# Side-chain changes in a minibinder against ribosomal protein uS19

The target was uS19, a protein of the small ribosomal subunit. Its binding site comprised a stretch of β-strands, the neighbouring loops and a few helical residues.

Target sequence: MARSLWKGPFVDGYLFKKAEAARGSSRSEVIKIWSRRSTILPQFVGLTFGVHNGQKHIPVYVTEEMVGHKFGEFSPTRTFPGHAADKKAKRR

Starting binder sequence: SLAELEFQLAKAENQYEIVLELYETENRDPRLSTASLRRAVRFSLRQMRREIRRLRRRVRRARRQQ

In silico complex, binder last:
């Protein structure tokens, strides 16, 4: 029954600097992050983060509906261990 | 301001093209891309298009007021 929001949201500190830099930057780029655990904050709405899934950065455009959720929820991982044969065969 | 809106629009359009190209590249190799992964990227593309449409409307309004 653990709830991460109850313990206070975890947000990697570097996300704030990257988000501010992206808003002020002339470059059109996806904000690359590895922090799947970080909670999506309201100030991140409208930015596109590249959320690493173990192999690559998946582009995630942040909407208001995502606030309070974790970045990793929107960056599906690829699973190699524990062969779920039926699902693995279909997903290929 | 109009200049700021045009900057935001150009940036959003370029970012959309980058994400779209990644999506199309992933679709060429289904072994590297799952249905859930493709769905996640497609959702992002849809939301980005929505924002681009909003910015285009704001740019058009600002241009008329000059």
């Amino acid at each position: 029954m653990a709830r991460s929001l109850w313990k206070g949201p975890f947000v990697d500190g570097y996300l704030f600097k990257k988000a501010e830099a992206a808003r002020g930057s002339s470059r059109s780029e996806v904000i690359k992050i590895w922090s799947r655990r970080s909670t999506i904050l309201p100030q991140f709405v409208g930015l596109t983060f590249g959320v690493h899934n173990g192999q690559k950065h998946i582009p995630v455009y942040v909407t208001e509906e995502m606030v309070g959720h974790k970045f990793g929820e929107f960056s599906p991982t690829r699973t190699f261990p524990g062969h779920a044969a039926d699902k693995k065969a279909k997903r290929r | 301001s109009l200049a700021e809106l045009e900057f935001q629009l150009a940036k959003a359009e370029n970012q959309y093209e980058i994400v779209l190209e990644l999506y199309e590249t992933e679709n060429r190799d289904p072994r590297l891309s799952t249905a859930s992964l493709r769905r996640a990227v497609r959702f992002s593309l849809r939301q980005m298009r929505r924002e681009i449409r909003r910015l285009r409307r704001r740019v058009r309004r600002a241009r008329r007021q000059q």

The binder had 66 residues, forming two helices joined by a loop. Each candidate carried a single change and was compared with the parent sequence, meaning the best design at that point. All structures and effects on binding were computed predictions, not measurements.

## 1. E26Q

Binder Glu26, in helix 1, lay against target Lys56 and formed a salt bridge with it. The E26Q variant was expected to bind more weakly than the parent sequence. It could not be placed reliably on the target, but loss of the charge pairing was a reasonable explanation.

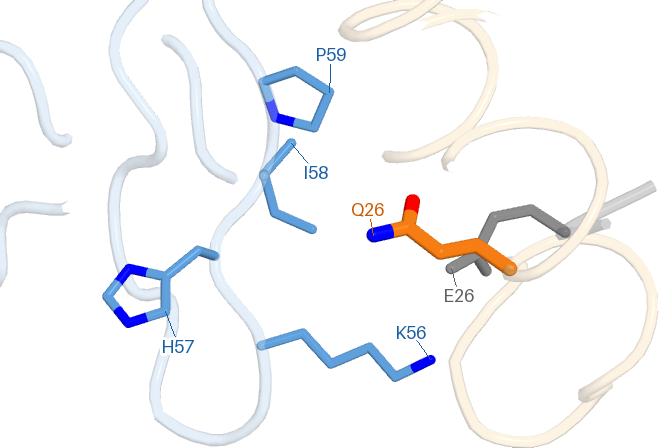
E26Q beside target Lys56, His57, Ile58 and Pro59, with the old side chain in gray, the new one in orange and target residues in blue. Here and below, any dashes link polar atoms that lie close in one sampled model; some don't hold up in repeat predictions, and the text doesn't count them.

## 2. Q47M

Gln47, in binder helix 2, packed against target Tyr61 and Thr63. Predicted affinity following Q47M turned out lower. The new contacts were uncertain, although a polar amide may have suited these hydroxyl-bearing neighbours better than methionine did.

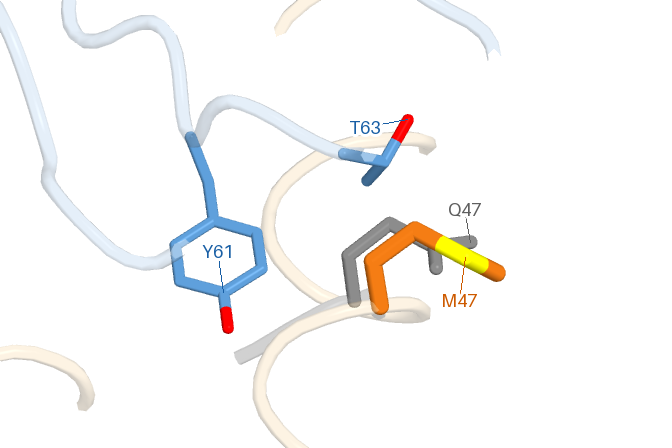
Q47M beside target Tyr61 and Thr63.

## 3. M48L

The next binder residue, Met48, rested on target Tyr61. With M48L in place, the binder was predicted to bind less well. No dependable arrangement emerged; branched leucine possibly could not follow the aromatic ring as flexible methionine had.

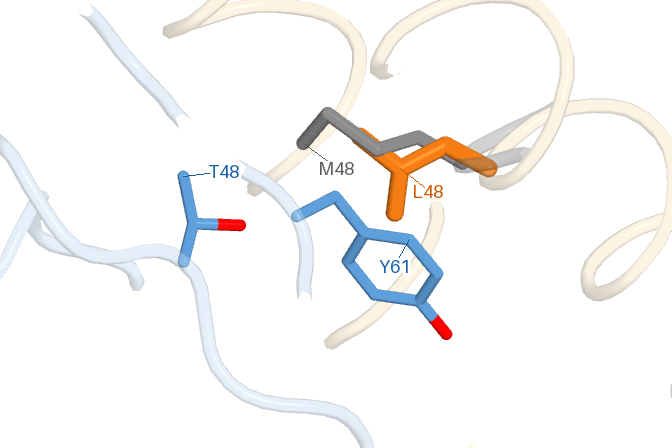
M48L with target Thr48 and Tyr61.

## 4. K11I

Lys11, in binder helix 1, hydrogen-bonded to the backbone of target Ala22 and Ser25, and met Ser28 through packing and a backbone hydrogen bond. When K11I was applied, computed binding fell sharply. The complex was poorly defined, but isoleucine has no side-chain donor for backbone carbonyls, which probably contributed.

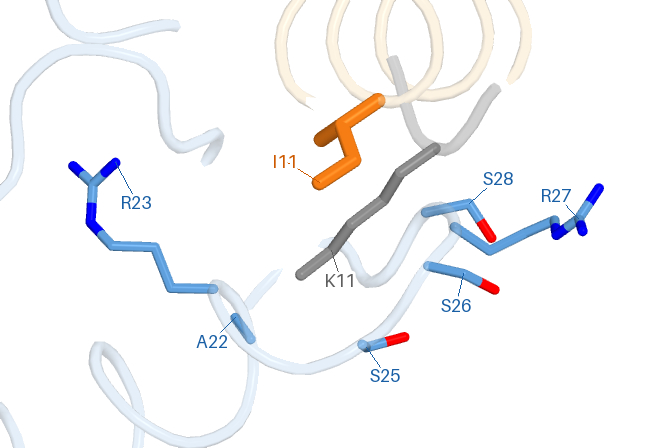
K11I near target Ala22, Arg23 and Ser25 through Ser28.

## 5. K11Y

K11Y put tyrosine in place of the same lysine, which reached target Ala22, Ser25 and Ser28. This candidate was expected to bind more weakly than the parent sequence, and its position on the target was unresolved. A hydroxyl on a rigid ring was presumably a poor substitute for an ammonium group on a flexible chain.

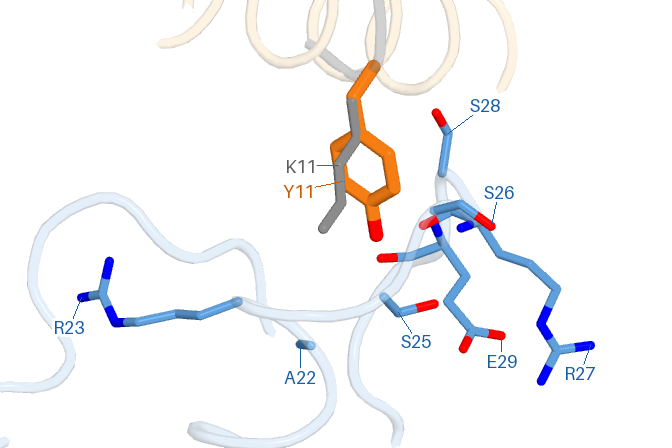
K11Y, laid onto the earlier design's pose, near target Ala22, Arg23 and Ser25 through Glu29.

## 6. S36F

Ser36, early in binder helix 2, touched Pro76 in a target loop. Modelled affinity after S36F proved lower. Aromatic rings can stack on proline, but this one may have been too bulky for the position; no reliable structure was available to check.

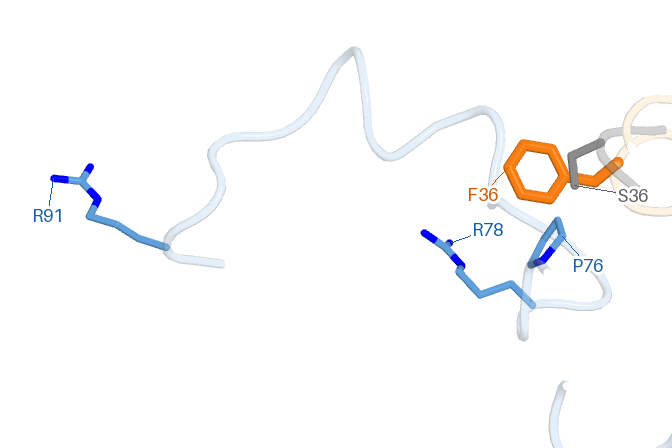
S36F with target Pro76, Arg78 and Arg91.

## 7. Q15A

Gln15, in binder helix 1, packed against target Ser28 and hydrogen-bonded to Thr48. With Q15A in place, predicted binding was poorer. The geometry remained uncertain, though alanine was probably too short to span the gap to these residues.

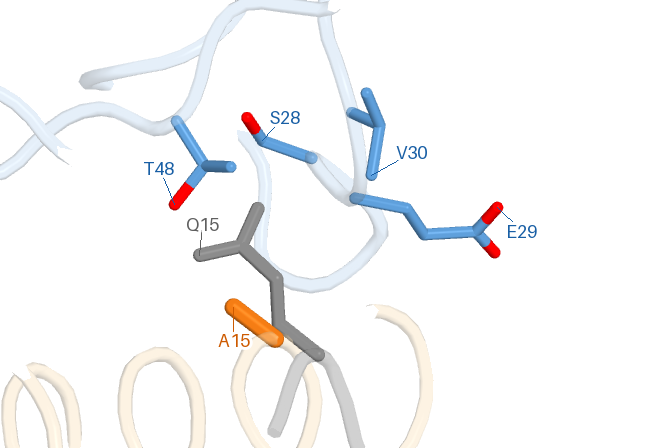
Q15A facing target Ser28, Glu29, Val30 and Thr48.

## 8. A40M

Ala40, in binder helix 2, sat against target Pro76. On introducing A40M, computed binding dropped steeply. The binder found no well-defined placement, perhaps because a long side chain could not fit where the helix approached the target closely.

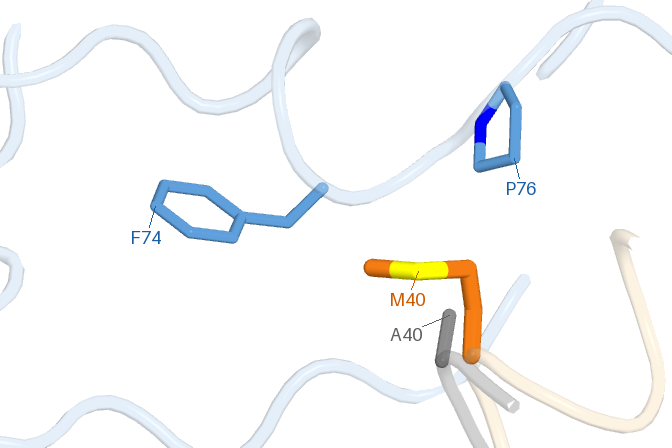
A40M beside target Phe74 and Pro76.

## 9. V19R

Val19, in binder helix 1, contacted Pro59 on a target strand. The V19R variant was expected to bind far more weakly than the parent sequence. Its contacts could not be assigned, but a long, charged arginine seemed ill suited to a compact nonpolar contact.

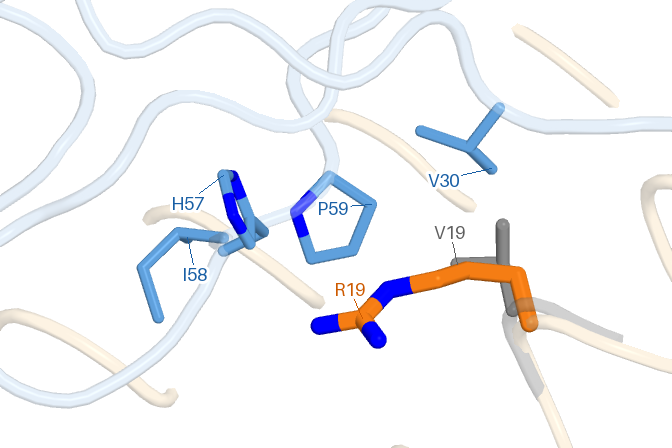
V19R, laid onto the earlier design's pose, with target Val30, His57, Ile58 and Pro59.

## 10. V41L

Binder Val41 met target Pro59 from helix 2. Predicted affinity following V41L turned out much lower, and the starting design remained the parent sequence. No trustworthy complex was obtained. Since both side chains are hydrophobic, size or shape was the likelier cause.

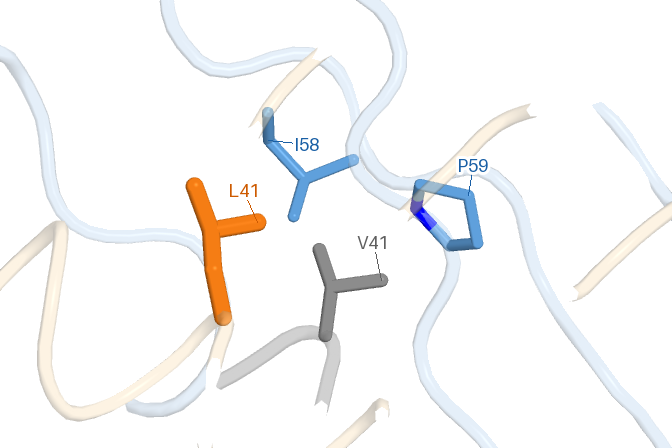
V41L next to target Ile58 and Pro59.

## 11. N27F

Asn27, late in binder helix 1, had no consistent contact with the target. With N27F in place, the binder was predicted to bind far better, and this candidate became the parent sequence.

Phe27 packed against target Lys56, Ile58 and Pro59, probably burying nonpolar strand surface that asparagine had left uncovered. Elsewhere, binder Asn14 gained packing with target Ser28, and binder Gln15 with target Thr48. Binder Glu26 exchanged its salt bridge and packing with target Lys56 for a backbone hydrogen bond, suggesting that the charge pair was dispensable in this setting.

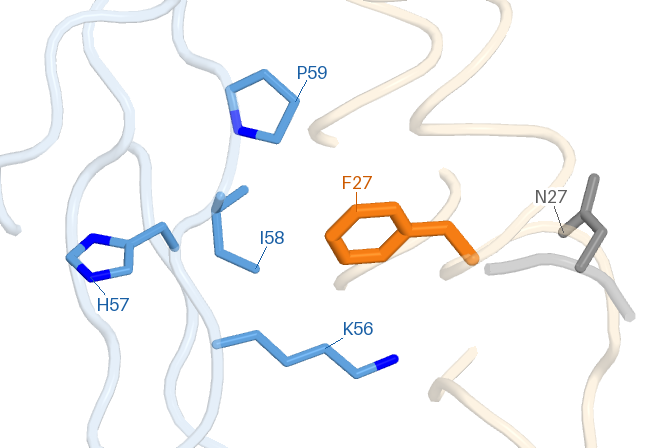
N27F, with the old binder laid onto the new pose, beside target Lys56 through Pro59.

## 12. Q15M

In the new parent sequence, binder Gln15 lay against target Ser28 and Thr48 and hydrogen-bonded to the backbone of Glu29. When Q15M was applied, computed binding stayed roughly level, and glutamine was retained. Met15 contacted target Ser28, Glu29, Val30 and Thr48, so broader packing may have offset the lost hydrogen bond. Together with Q15A, this suggested that reach mattered more than polarity.

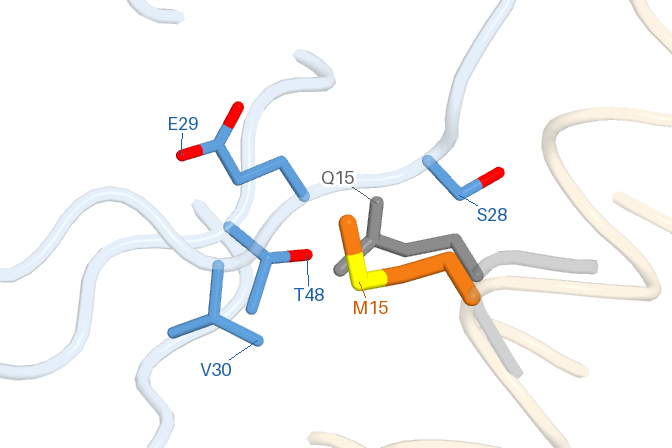
Q15M among target Ser28, Glu29, Val30 and Thr48.

## 13. L22M

Leu22, in binder helix 1, made no persistent contact with the target. The L22M variant was expected to bind about as tightly as the parent sequence and was not carried forward. Met22 reached target Pro59, but that contact apparently added little.

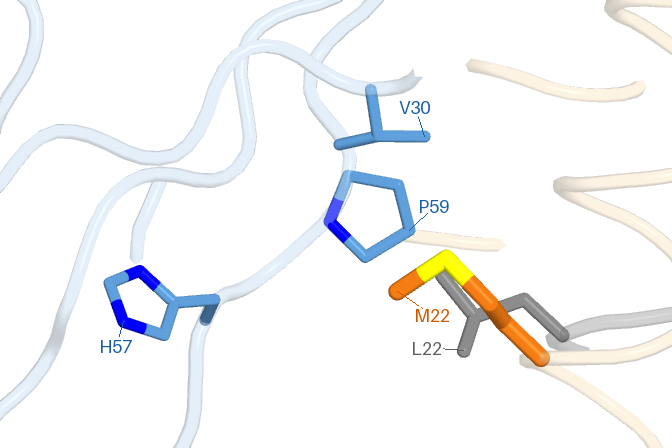
L22M near target Val30, His57 and Pro59.

## 14. V19M

V19M replaced the helix 1 valine that rested on target Pro59. Modelled affinity turned out much lower. Met19 still touched Pro59 and also reached target Thr48, so the contacts alone did not explain the loss. Taken with V19R, the result suggested that long side chains fitted poorly here, whatever their charge.

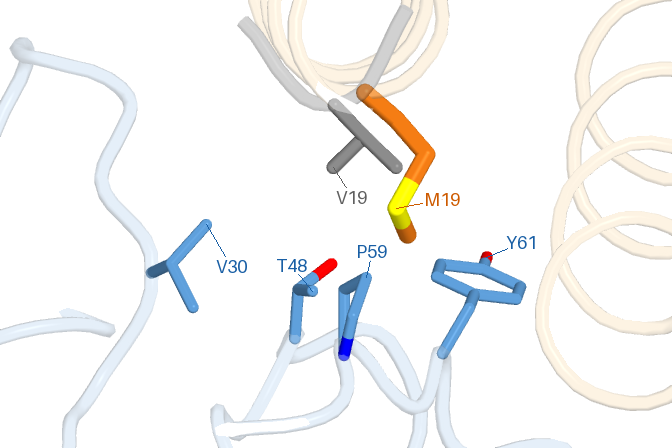
V19M with target Val30, Thr48, Pro59 and Tyr61.

## 15. S44N

Ser44, in binder helix 2, hydrogen-bonded to the backbone of target Pro59 and Tyr61 and packed against Tyr61. With S44N in place, predicted binding was far worse. Asn44 kept those interactions and added contact with target Val60, which left the decline without an evident cause. The larger side chain may have strained the close fit between helix and strand.

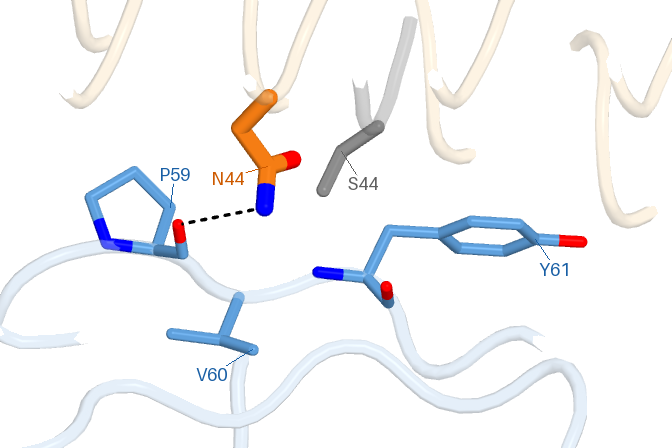
S44N along target Pro59, Val60 and Tyr61.

## 16. L37E

Leu37, in binder helix 2, packed against target Ile58 and Pro76. When L37E was applied, computed binding rose, and the change was kept.

Glu37 no longer touched Pro76 but stayed against Ile58, hydrogen-bonded to target Asn53, and met target Arg78 through packing and a salt bridge. In the binder loop, Leu32 gained a backbone hydrogen bond to Arg78, and Thr34 came to rest against it. Glutamate probably suited this mixed surface because its methylene groups preserved some packing while its carboxylate found polar partners.

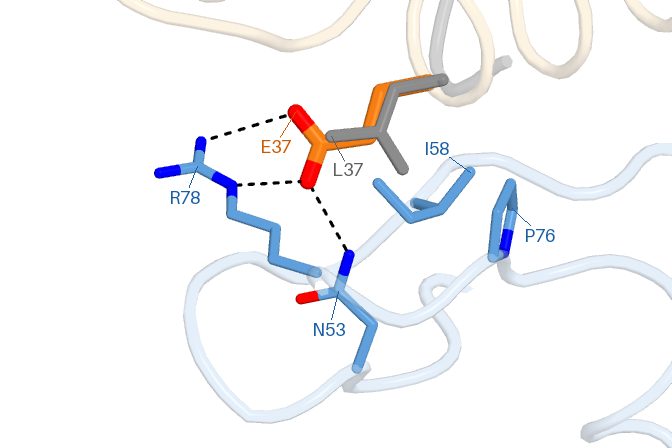
L37E with target Asn53, Ile58, Pro76 and Arg78.

## Final design and preferences of the site

The best design combined N27F and L37E and was predicted to bind far better than the starting design, with a confidently modelled interface.

Final binder sequence: SLAELEFQLAKAENQYEIVLELYETEFRDPRLSTASERRAVRFSLRQMRREIRRLRRRVRRARRQQ

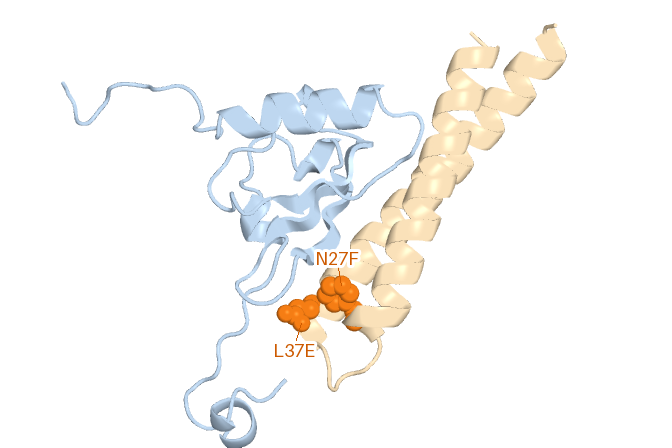
The final complex, with the target in pale blue, the binder in pale orange and the side chains from N27F and L37E as orange spheres.

The predictions favored a nonpolar centre around target Ile58 and Pro59, with an aromatic ring at binder position 27 and compact valines at 19 and 41. Along binder helix 2, they favored small residues where the chains came close: Ser36 and Ala40 against target Pro76, and Ser44 against the strand backbone. Binder Gln47 and Met48 were preferred to the alternatives tried over target Tyr61.

Around this centre, the preferred binder residues were lysine at 11 for the target backbone near Ala22 and Ser25, glutamate at 37 for target Asn53 and Arg78, and a side chain with the reach of glutamine or methionine at 15. Glutamate was favored over glutamine at 26, though this was compared only before Phe27 was present.

The predictions argued against enlarging binder positions 19, 36, 40, 41 or 44, shortening position 15, or replacing Lys11 with a hydrophobic or aromatic residue. Added contacts did not by themselves improve predicted binding; the gains came where a side chain appeared to match both the available space and the local chemistry.